Designing an antibody Fv against an LmrA/YxaF-like C-terminal domain

This site asked a binder to cover hydrophobic helix surfaces while accommodating the charged side chains around them, many of them acidic. Burying the former is generally favorable, but taking water away from a charge is costly unless a polar partner replaces it. The target was the transcriptional regulator LmrA/YxaF-like C-terminal domain-containing protein from Curtobacterium citreum, possibly just one domain of it.

Target sequence: MRQYFTDLVEALAGSLRRGGLPAGEAGERAIDAVATIQGALILARAHDDDATLSSILARVERRLLASHR

Starting Fv: VH: QVQLQESGPGLVKPSETLSLTCTVSGGSILGVNYYWGWIRQPPGKGLEWIGSILLGVYTKYNPSLKSRVTISVDTSKNQFSLKMNSMTAADTAVYYCARIGSSPEVPSDNPLGRALVYWGQGTLVTVSS VL: QSALTQPPSVSGAPGQRVAISCTGSSAKVGLDGGVHWYQQLPRTAPKLLIYGNSNRASGVPDRFSGSQSGTSASLVITGLQPEDEADYFCQSWYSKSTIAVFGTGTKVTVL

The two are predicted to dock like this:
């Protein structure tokens, strides 16, 4: 459980760093995205609805890739 | 750039468990909105979806196989795996791993366009005594 | 719905047009993200050809086109070439994208 979340945060933060984000900001965005992803998974399991899940995750990915100043 | 490669035994005895691994390079197994799937094809026959896993924890299975299939992830090796119990001769097939969802050609923000974009080469599994 | 129905085979001479149908048992196809099509050359893995009913994957020639209307989808190959001889499979998602279903497959023979 703890290692899973560490790996997930690093997967997202690493992608953001390769895209040019400073490490601190990449970490913060990744943590926020992971929290949103967990909520989306809870909803998907409750409703058996992967179409809605995919829509939420697409928005998460888009927000992660949004330009920083 | 994403590449997938199946590995595992080519021969399984009846009633035993099949265990296959798909190694992913060029992308993370924990990528957002990417399902990692297993598909099989009996020789000379059609394709059958077995199941998929998202984010290492969220699984879906073909209802006809669900009782004997488990898909899991090893994040340290960037791999996902298939276990299928109680194998019979009817399970003889080429087994493929695949990534379901976006590439540059199939945008990630199109949740209705979940195509199988990247496929492994396939591995033949024969169930025989 | 365990499989989508396709004709077992179609054939044509080089330069001709062939069409492959893909039909669901409940009169609907492509509800979740449209219909996808894969080409499988002999002894190779399937390759994405068409996604979301009508969008060609990268590198797919214009002679391949797809369409969907309520009860069925269609893959059309115009200007048939010898290298188009392959198996073709349609695929759709069902039950709010929780279940993937493939077509029965169509062998295209170039005469």
């Amino acid at each position: 459980m703890r290692q899973y979340f560490t790996d997930l945060v690093e997967a997202l933060a690493g992608s953001l760093r390769r895209g040019g984000l400073p490490a601190g900001e990449a970490g913060e965005r990744a943590i926020d995205a992971v929290a949103t992803i967990q909520g989306a998974l809870i909803l998907a399991r409750a409703h058996d609805d992967d179409a809605t899940l995919s829509s939420i995750l697409a928005r998460v990915e888009r927000r992660l890739l949004a330009s920083h100043r | 750039q994403v590449q997938l490669q199946e590995s595992g035994p080519g021969l399984v005895k009846p009633s035993e468990t099949l265990s296959l691994t798909c190694t992913v390079s060029g992308g993370s197994i924990l990528g957002v909105n990417y399902y990692w799937g297993w598909i099989r094809q009996p020789p000379g026959k059609g394709l059958e979806w077995i199941g998929s896993i998202l984010l290492g924890v969220y699984t879906k299975y073909n209802p006809s196989l669900k009782s004997r299939v488990t898909i899991s992830v090893d994040t340290s090796k960037n791999q996902f795996s298939l276990k299928m119990n109680s194998m019979t001769a009817a399970d003889t097939a080429v087994y493929y791993c695949a990534r379901i969802g976006s590439s540059p050609e199939v945008p990630s923000d199109n949740p209705l366009g979940r195509a199988l974009v990247y496929w492994g080469q396939g591995t033949l599994v024969t169930v025989s005594s | 719905q365990s499989a989508l129905t396709q004709p077992p085979s179609v054939s044509g001479a080089p330069g001709q047009r062939v069409a492959i149908s893909c039909t669901g048992s409940s009169a609907k196809v492509g509800l979740d993200g449209g219909v996808h099509w894969y080409q499988q050359l002999p002894r190779t893995a399937p390759k994405l050809l068409i996604y979301g009913n009508s969008n060609r994957a990268s590198g797919v020639p214009d002679r391949f086109s797809g369409s969907q209307s309520g009860t069925s989808a269609s893959l059309v190959i115009t200007g048939l070439q010898p290298e188009d001889e392959a198996d073709y499979f349609c695929q759709s998602w069902y039950s709010k994208s929780t279940i993937a279903v493939f077509g029965t497959g169509t062998k295209v023979t170039v005469l």

All structures and binding outcomes here were computed, and none was checked by experiment. Numbering is sequential along each chain. Binder residues are marked heavy or light, and all others belong to the target.

Initially, heavy CDR1 and CDR2 covered a hydrophobic patch that included Leu8, Ile37, Leu41 and Leu57, while light CDR3 lay against the stretch from Asp48 to Ala51. Each candidate was made from the working design, meaning the best one up to that point.

1. Heavy Y58T replaced a CDR2 tyrosine that lay against Leu41, Ala44, Arg45 and Leu53 and hydrogen-bonded to Asp50. Swapping in threonine was predicted to leave a far weaker binder, and it was dropped. No reliable pose emerged, but threonine was probably too short to span the hydrophobic patch and reach Asp50.

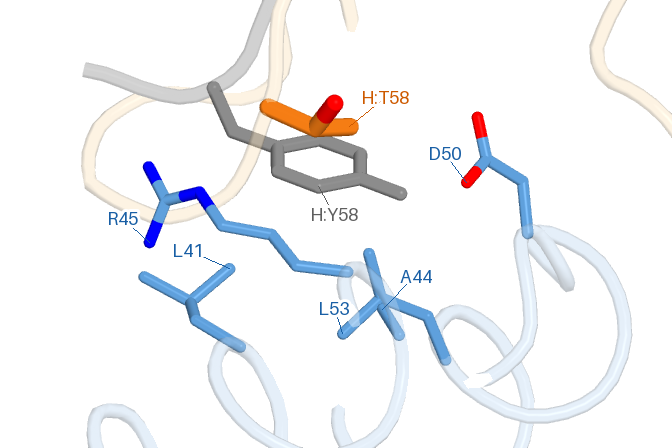
Heavy Y58T overlaid on the earlier pose near Leu41, Ala44 and Asp50, with the old side chain gray, the new one orange and target residues blue. The close-ups each come from a single predicted structure, whose polar contacts are dashed; the text goes by what most predictions agree on, which may be fewer bonds.

2. Heavy L55F changed a CDR2 leucine that touched Leu41 and made a backbone hydrogen bond to Tyr4. This candidate underperformed the working design in the prediction. Phenylalanine kept the backbone bond but leaned on Leu8 and Ile37 instead. Heavy Asp109 gained a salt bridge to Arg62, while heavy Asn33 lost its hydrogen bond to Ser54, suggesting that the larger ring shifted the fit.

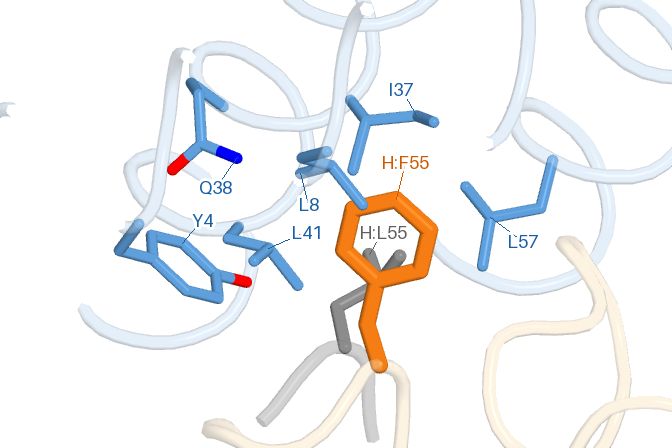
Heavy L55F with target Tyr4, Leu8, Ile37 and Leu41.

3. In heavy N33L+Y35S+P111G, the CDR1 asparagine had touched Leu57 and bonded to the Ser54 backbone, the tyrosine had grazed Asp50, Leu53 and Ser54, and the CDR3 proline had no lasting contact. The change hurt predicted binding. Leucine met Ala58 and Glu61, while serine and glycine made no stable contact. Losing the asparagine's hydrogen bond may have contributed, though the effects could not be separated.

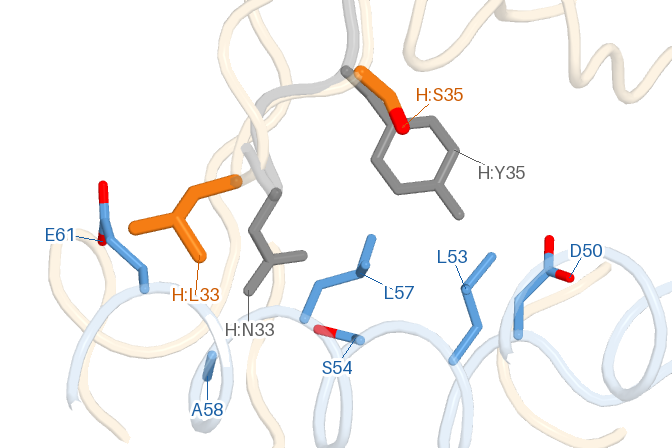
Heavy N33L+Y35S with target Asp50, Ser54, Leu57 and Glu61.

4. Heavy N33R+L55A+Y58S altered the asparagine beside Ser54 and Leu57, the leucine on Leu41, and the tyrosine spanning Leu41 and Asp50. The expected result was a far weaker binder, with no dependable pose. Shortening both CDR2 side chains plausibly uncovered the Leu41 patch, but the arginine's own effect remained unknown.

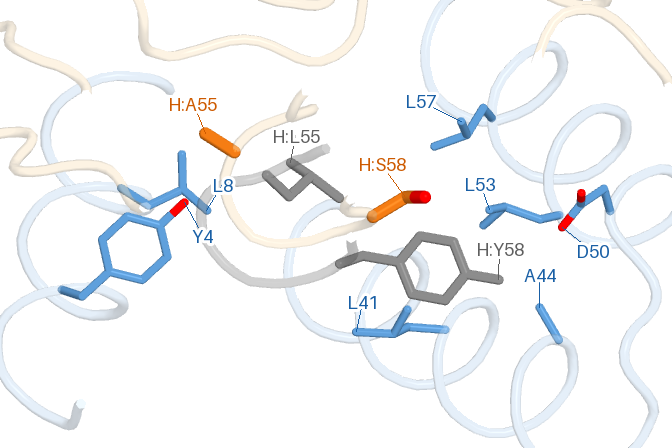
Heavy L55A+Y58S with target Tyr4, Leu41, Asp50 and Leu53.

5. Light T98L replaced a CDR3 threonine resting against Asp48 and Asp50. Its computed binding fell short of the working design, still the starting Fv. Leucine touched Asp50 and made a backbone hydrogen bond to it, but left Asp48. Light Lys96 lost its Asp49 contact and its backbone bond to Ala51, and light Ser97 came off Asp50. A bulkier, nonpolar group apparently disturbed the fit against this acidic loop.

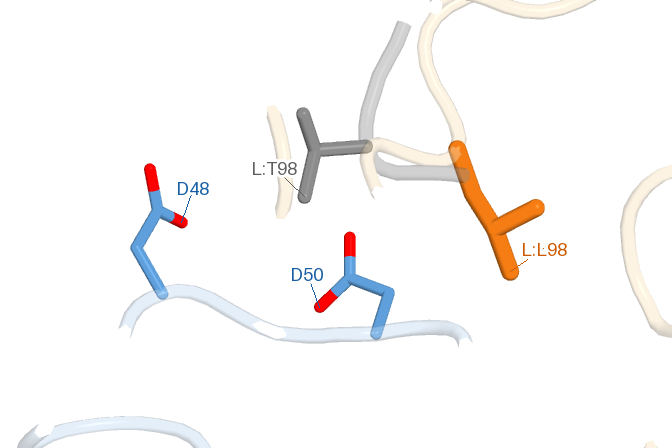
Light T98L with target Asp48 and Asp50.

6. Heavy V32I+L54V+Y58R changed a CDR1 valine touching Leu12, Ile37 and Leu57, a CDR2 leucine on Leu53 and Leu57, and the tyrosine bonded to Asp50. The combination helped predicted binding and became the working design. Isoleucine reached Leu8, Ile37 and Glu61, while the new valine only brushed Leu53 and Leu57. Arginine still covered Leu41 and Ala44 and formed salt bridges with Asp48 and Asp50. Its hydrocarbon stem and charged tip probably suited this mixed surface, although this candidate alone could not assign credit. Elsewhere, heavy Tyr35 settled against Asp50, while heavy Asn33 and heavy Leu55 lost their hydrogen bonds to the target.

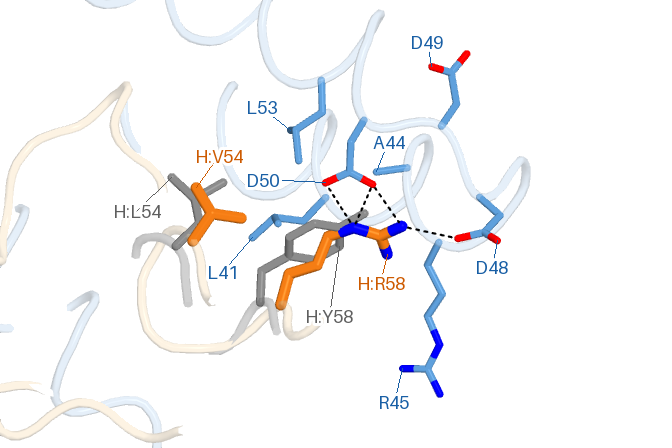
Heavy L54V+Y58R with target Leu41, Asp48, Asp50 and Leu53.

7. Heavy R58Y came with light S95G+T98F. The arginine had paired with Asp48 and Asp50, the serine had grazed Asp48, and the threonine had touched both aspartates. These swaps left a weaker binder in the model. Tyrosine hydrogen-bonded to Asp50, glycine made no lasting contact, and phenylalanine lay against Asp50 and Ser54. Losing arginine's salt bridges was a plausible cost, even though heavy Lys60 gained one to Asp50.

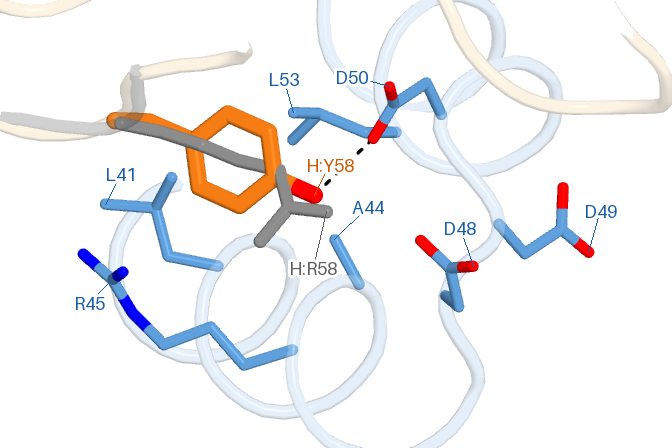
Heavy R58Y with target Leu41, Ala44, Asp48 and Asp50.

8. Heavy Y35P replaced the CDR1 tyrosine that now rested on Asp50 and hydrogen-bonded to it. The candidate was predicted to perform far below the working design and could not be placed reliably. Proline removes the ring and hydroxyl and also constrains the backbone, so lost contacts and a distorted loop were both possible causes.

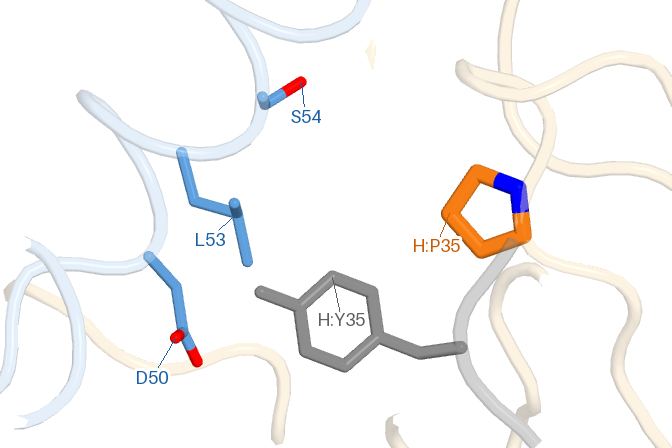
Heavy Y35P with target Asp50, Leu53 and Ser54.

9. Heavy N33L+R58L+D109E changed the asparagine on Leu57, the arginine paired with Asp48 and Asp50, and a CDR3 aspartate that skimmed Ala58. The change severely hurt modelled binding and left the pose uncertain. Leucine's inability to pair with the target's aspartates offered one explanation, though the other replacements may have shared the blame.

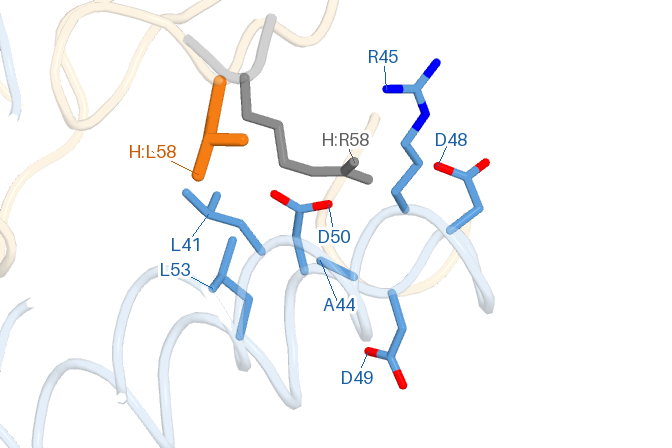
Heavy R58L overlaid on the earlier pose, with target Leu41, Asp48 and Asp50.

10. Heavy R58Y, this time alone, exchanged the arginine that covered Leu41 and Ala44 and bridged Asp48 and Asp50. Restoring tyrosine gave a far weaker predicted binder. The ring regained Arg45 and Leu53 and hydrogen-bonded to Asp50, but the salt bridges disappeared, and heavy Tyr35 switched its hydrogen bond from Asp50 to Ser54. This isolated the value of heavy Arg58 in this background and suggested that charge pairing mattered more than broad aromatic contact.

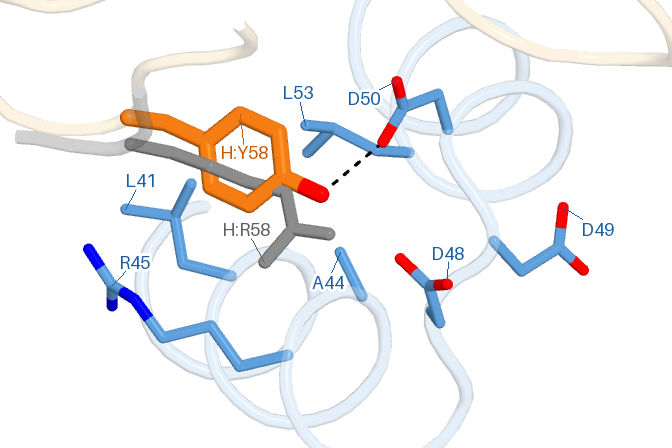
Heavy R58Y with target Arg45, Asp48, Asp50 and Leu53.

11. Heavy I32V+R58N+R114Y replaced the isoleucine on Leu8, Ile37 and Glu61, the arginine at Asp48 and Asp50, and a CDR3 arginine hydrogen-bonded to Ser54. In the calculation it greatly underperformed the working design, with no trustworthy pose. Asparagine lacks the reach and charge of heavy Arg58, which probably accounted for some of the loss.

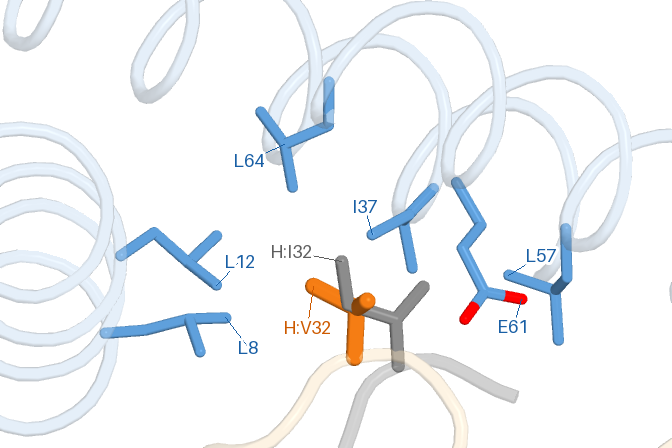
Heavy I32V with target Leu8, Leu12, Ile37 and Glu61.

12. Heavy N33K replaced the CDR1 asparagine lying against Leu57. The change improved predicted binding and was carried into the working design. Lysine kept the Leu57 contact and added a salt bridge to Glu61, although heavy Arg114 lost its hydrogen bond to Ser54. The likely advantage was again a long side chain that could cross a hydrophobic residue and deliver a positive charge to a nearby carboxylate.

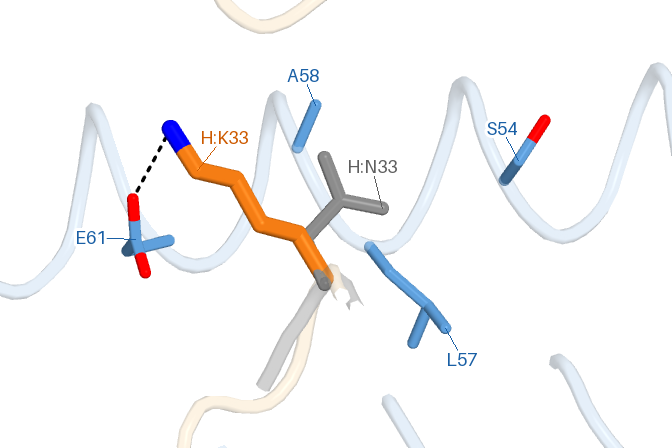
Heavy N33K with target Ser54, Leu57, Ala58 and Glu61.

13. Heavy L30D+I32D+Y35F altered CDR1, where leucine touched Tyr4, Asp7 and Leu8, isoleucine touched Leu8, Ile37, Val60 and Glu61, and tyrosine bonded to Asp50. The swaps were expected to make a far weaker binder, and no clear pose was found. The new aspartates probably faced both burial and repulsion from Asp7 and Glu61, while phenylalanine lacked the hydroxyl for bonding to Asp50.

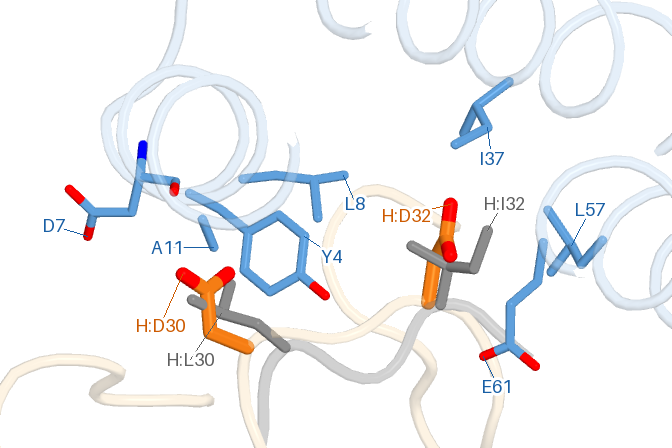
Heavy L30D+I32D overlaid on the earlier pose, with target Asp7, Leu8, Ile37 and Glu61.

14. Heavy G56M added a side chain where a CDR2 glycine had only brushed Tyr4. The candidate trailed the working design in predicted binding. Methionine contacted Tyr4 and Leu8, but heavy Leu30 left both for Ala11, and heavy Ile32 lost Leu8. Although neighboring CDR2 residues gained contact with Tyr4, methionine seemed to compete for surface that heavy CDR1 already covered.

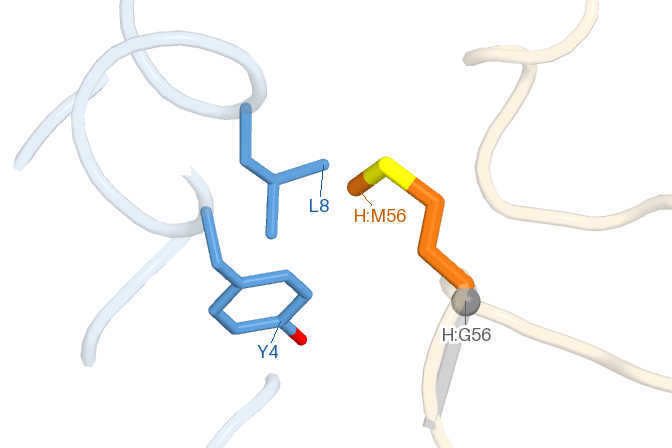
Heavy G56M with target Tyr4 and Leu8.

15. Heavy L30T replaced the leucine resting on Tyr4, Asp7 and Leu8. The change badly hurt computed binding. Threonine retained Asp7 and Leu8 but lost Tyr4, which gained a hydrogen bond with the backbone of heavy Gly31. Poorer hydrophobic coverage was a likely factor, although these modest contact changes did not fully explain so large a loss.

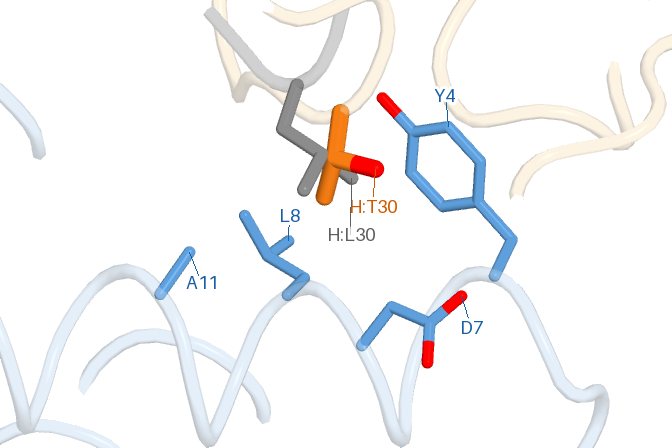
Heavy L30T with target Tyr4, Asp7, Leu8 and Ala11.

16. Heavy R58Y removed the arginine paired with Asp48 and Asp50, now with heavy Lys33 present. Tyrosine again left a far weaker binder in the prediction. It resumed its earlier contacts, heavy Tyr35 again moved from Asp50 to Ser54, and heavy Ile32 traded Leu8 for Leu12. The added lysine apparently could not substitute for a positive charge at the aspartates.

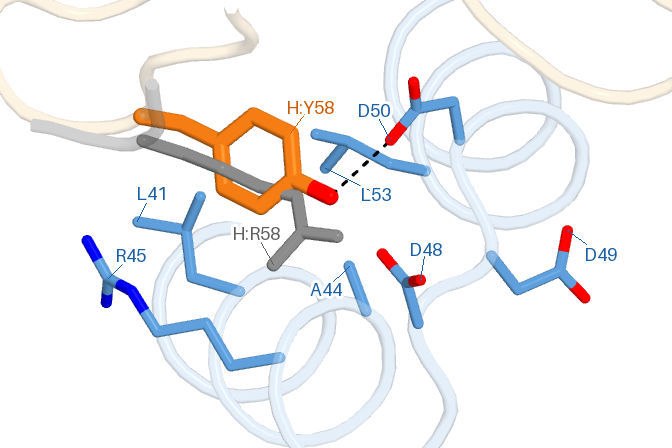
Heavy R58Y with target Leu41, Asp48, Asp50 and Leu53.

17. Heavy L30F+I32T+S108N changed the leucine on Tyr4, Asp7 and Leu8, the isoleucine on Leu8, Ile37, Val60 and Glu61, and a CDR3 serine that grazed Ala58. Its modelled binding fell far below the working design, and its pose was unresolved. A bulky ring and a smaller polar residue may have fitted the Leu8 patch poorly, but no replacement was isolated.

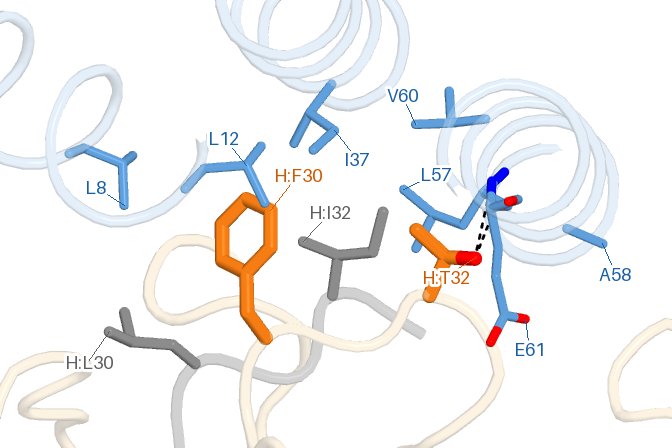
Heavy L30F+I32T with target Leu8, Ile37, Val60 and Glu61.

The best design overall was candidate 12, carrying heavy V32I+N33K+L54V+Y58R and an unchanged light chain. It was predicted to bind far better than the starting Fv, with a confidently modelled interface.

Final Fv: VH: QVQLQESGPGLVKPSETLSLTCTVSGGSILGIKYYWGWIRQPPGKGLEWIGSIVLGVRTKYNPSLKSRVTISVDTSKNQFSLKMNSMTAADTAVYYCARIGSSPEVPSDNPLGRALVYWGQGTLVTVSS VL: QSALTQPPSVSGAPGQRVAISCTGSSAKVGLDGGVHWYQQLPRTAPKLLIYGNSNRASGVPDRFSGSQSGTSASLVITGLQPEDEADYFCQSWYSKSTIAVFGTGTKVTVL

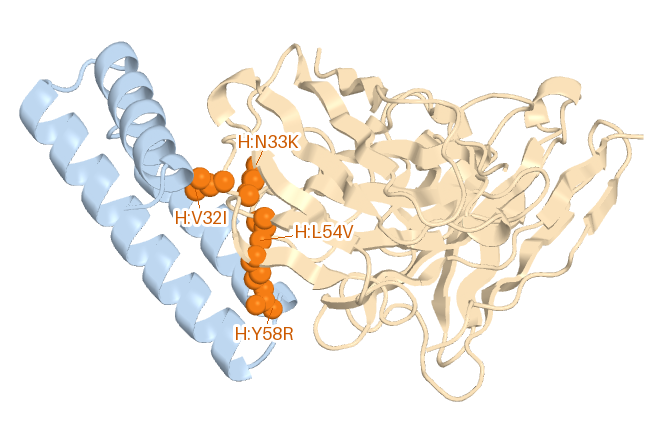
The final complex, with the target pale blue, the binder pale orange and side chains that differ from the start as orange spheres.

The predictions favored long, positively charged side chains where the target's hydrophobic surface met its acids. Heavy Arg58 crossed Leu41 and Ala44 to reach Asp48 and Asp50, and heavy Lys33 crossed Leu57 to reach Glu61. Single replacements supported both choices. Heavy Lys60 also paired with Asp48, and heavy Asp109 with Arg62, but neither was tested alone.

Over the hydrophobic patch, the predictions favored medium-sized aliphatic residues: heavy Leu30 on Tyr4 and Leu8, heavy Leu55 on Leu41 and, less certainly, heavy Ile32 on Leu8 and Ile37. The separate contributions of heavy V32I and heavy L54V remained unknown. Around Asp50, the preferred arrangement kept heavy Tyr35 as a hydrogen-bond partner and a small, polar light Thr98 beside the backbone bonds of light Lys96.

By the same predictions, the things to avoid were short or neutral side chains at heavy position 58, polar or acidic ones at heavy 30 and probably heavy 32, proline at heavy 35, and extra bulk at heavy 55, heavy 56 or light 98. Those bulkier replacements all made new contacts, but each gave up existing ones and lowered predicted binding.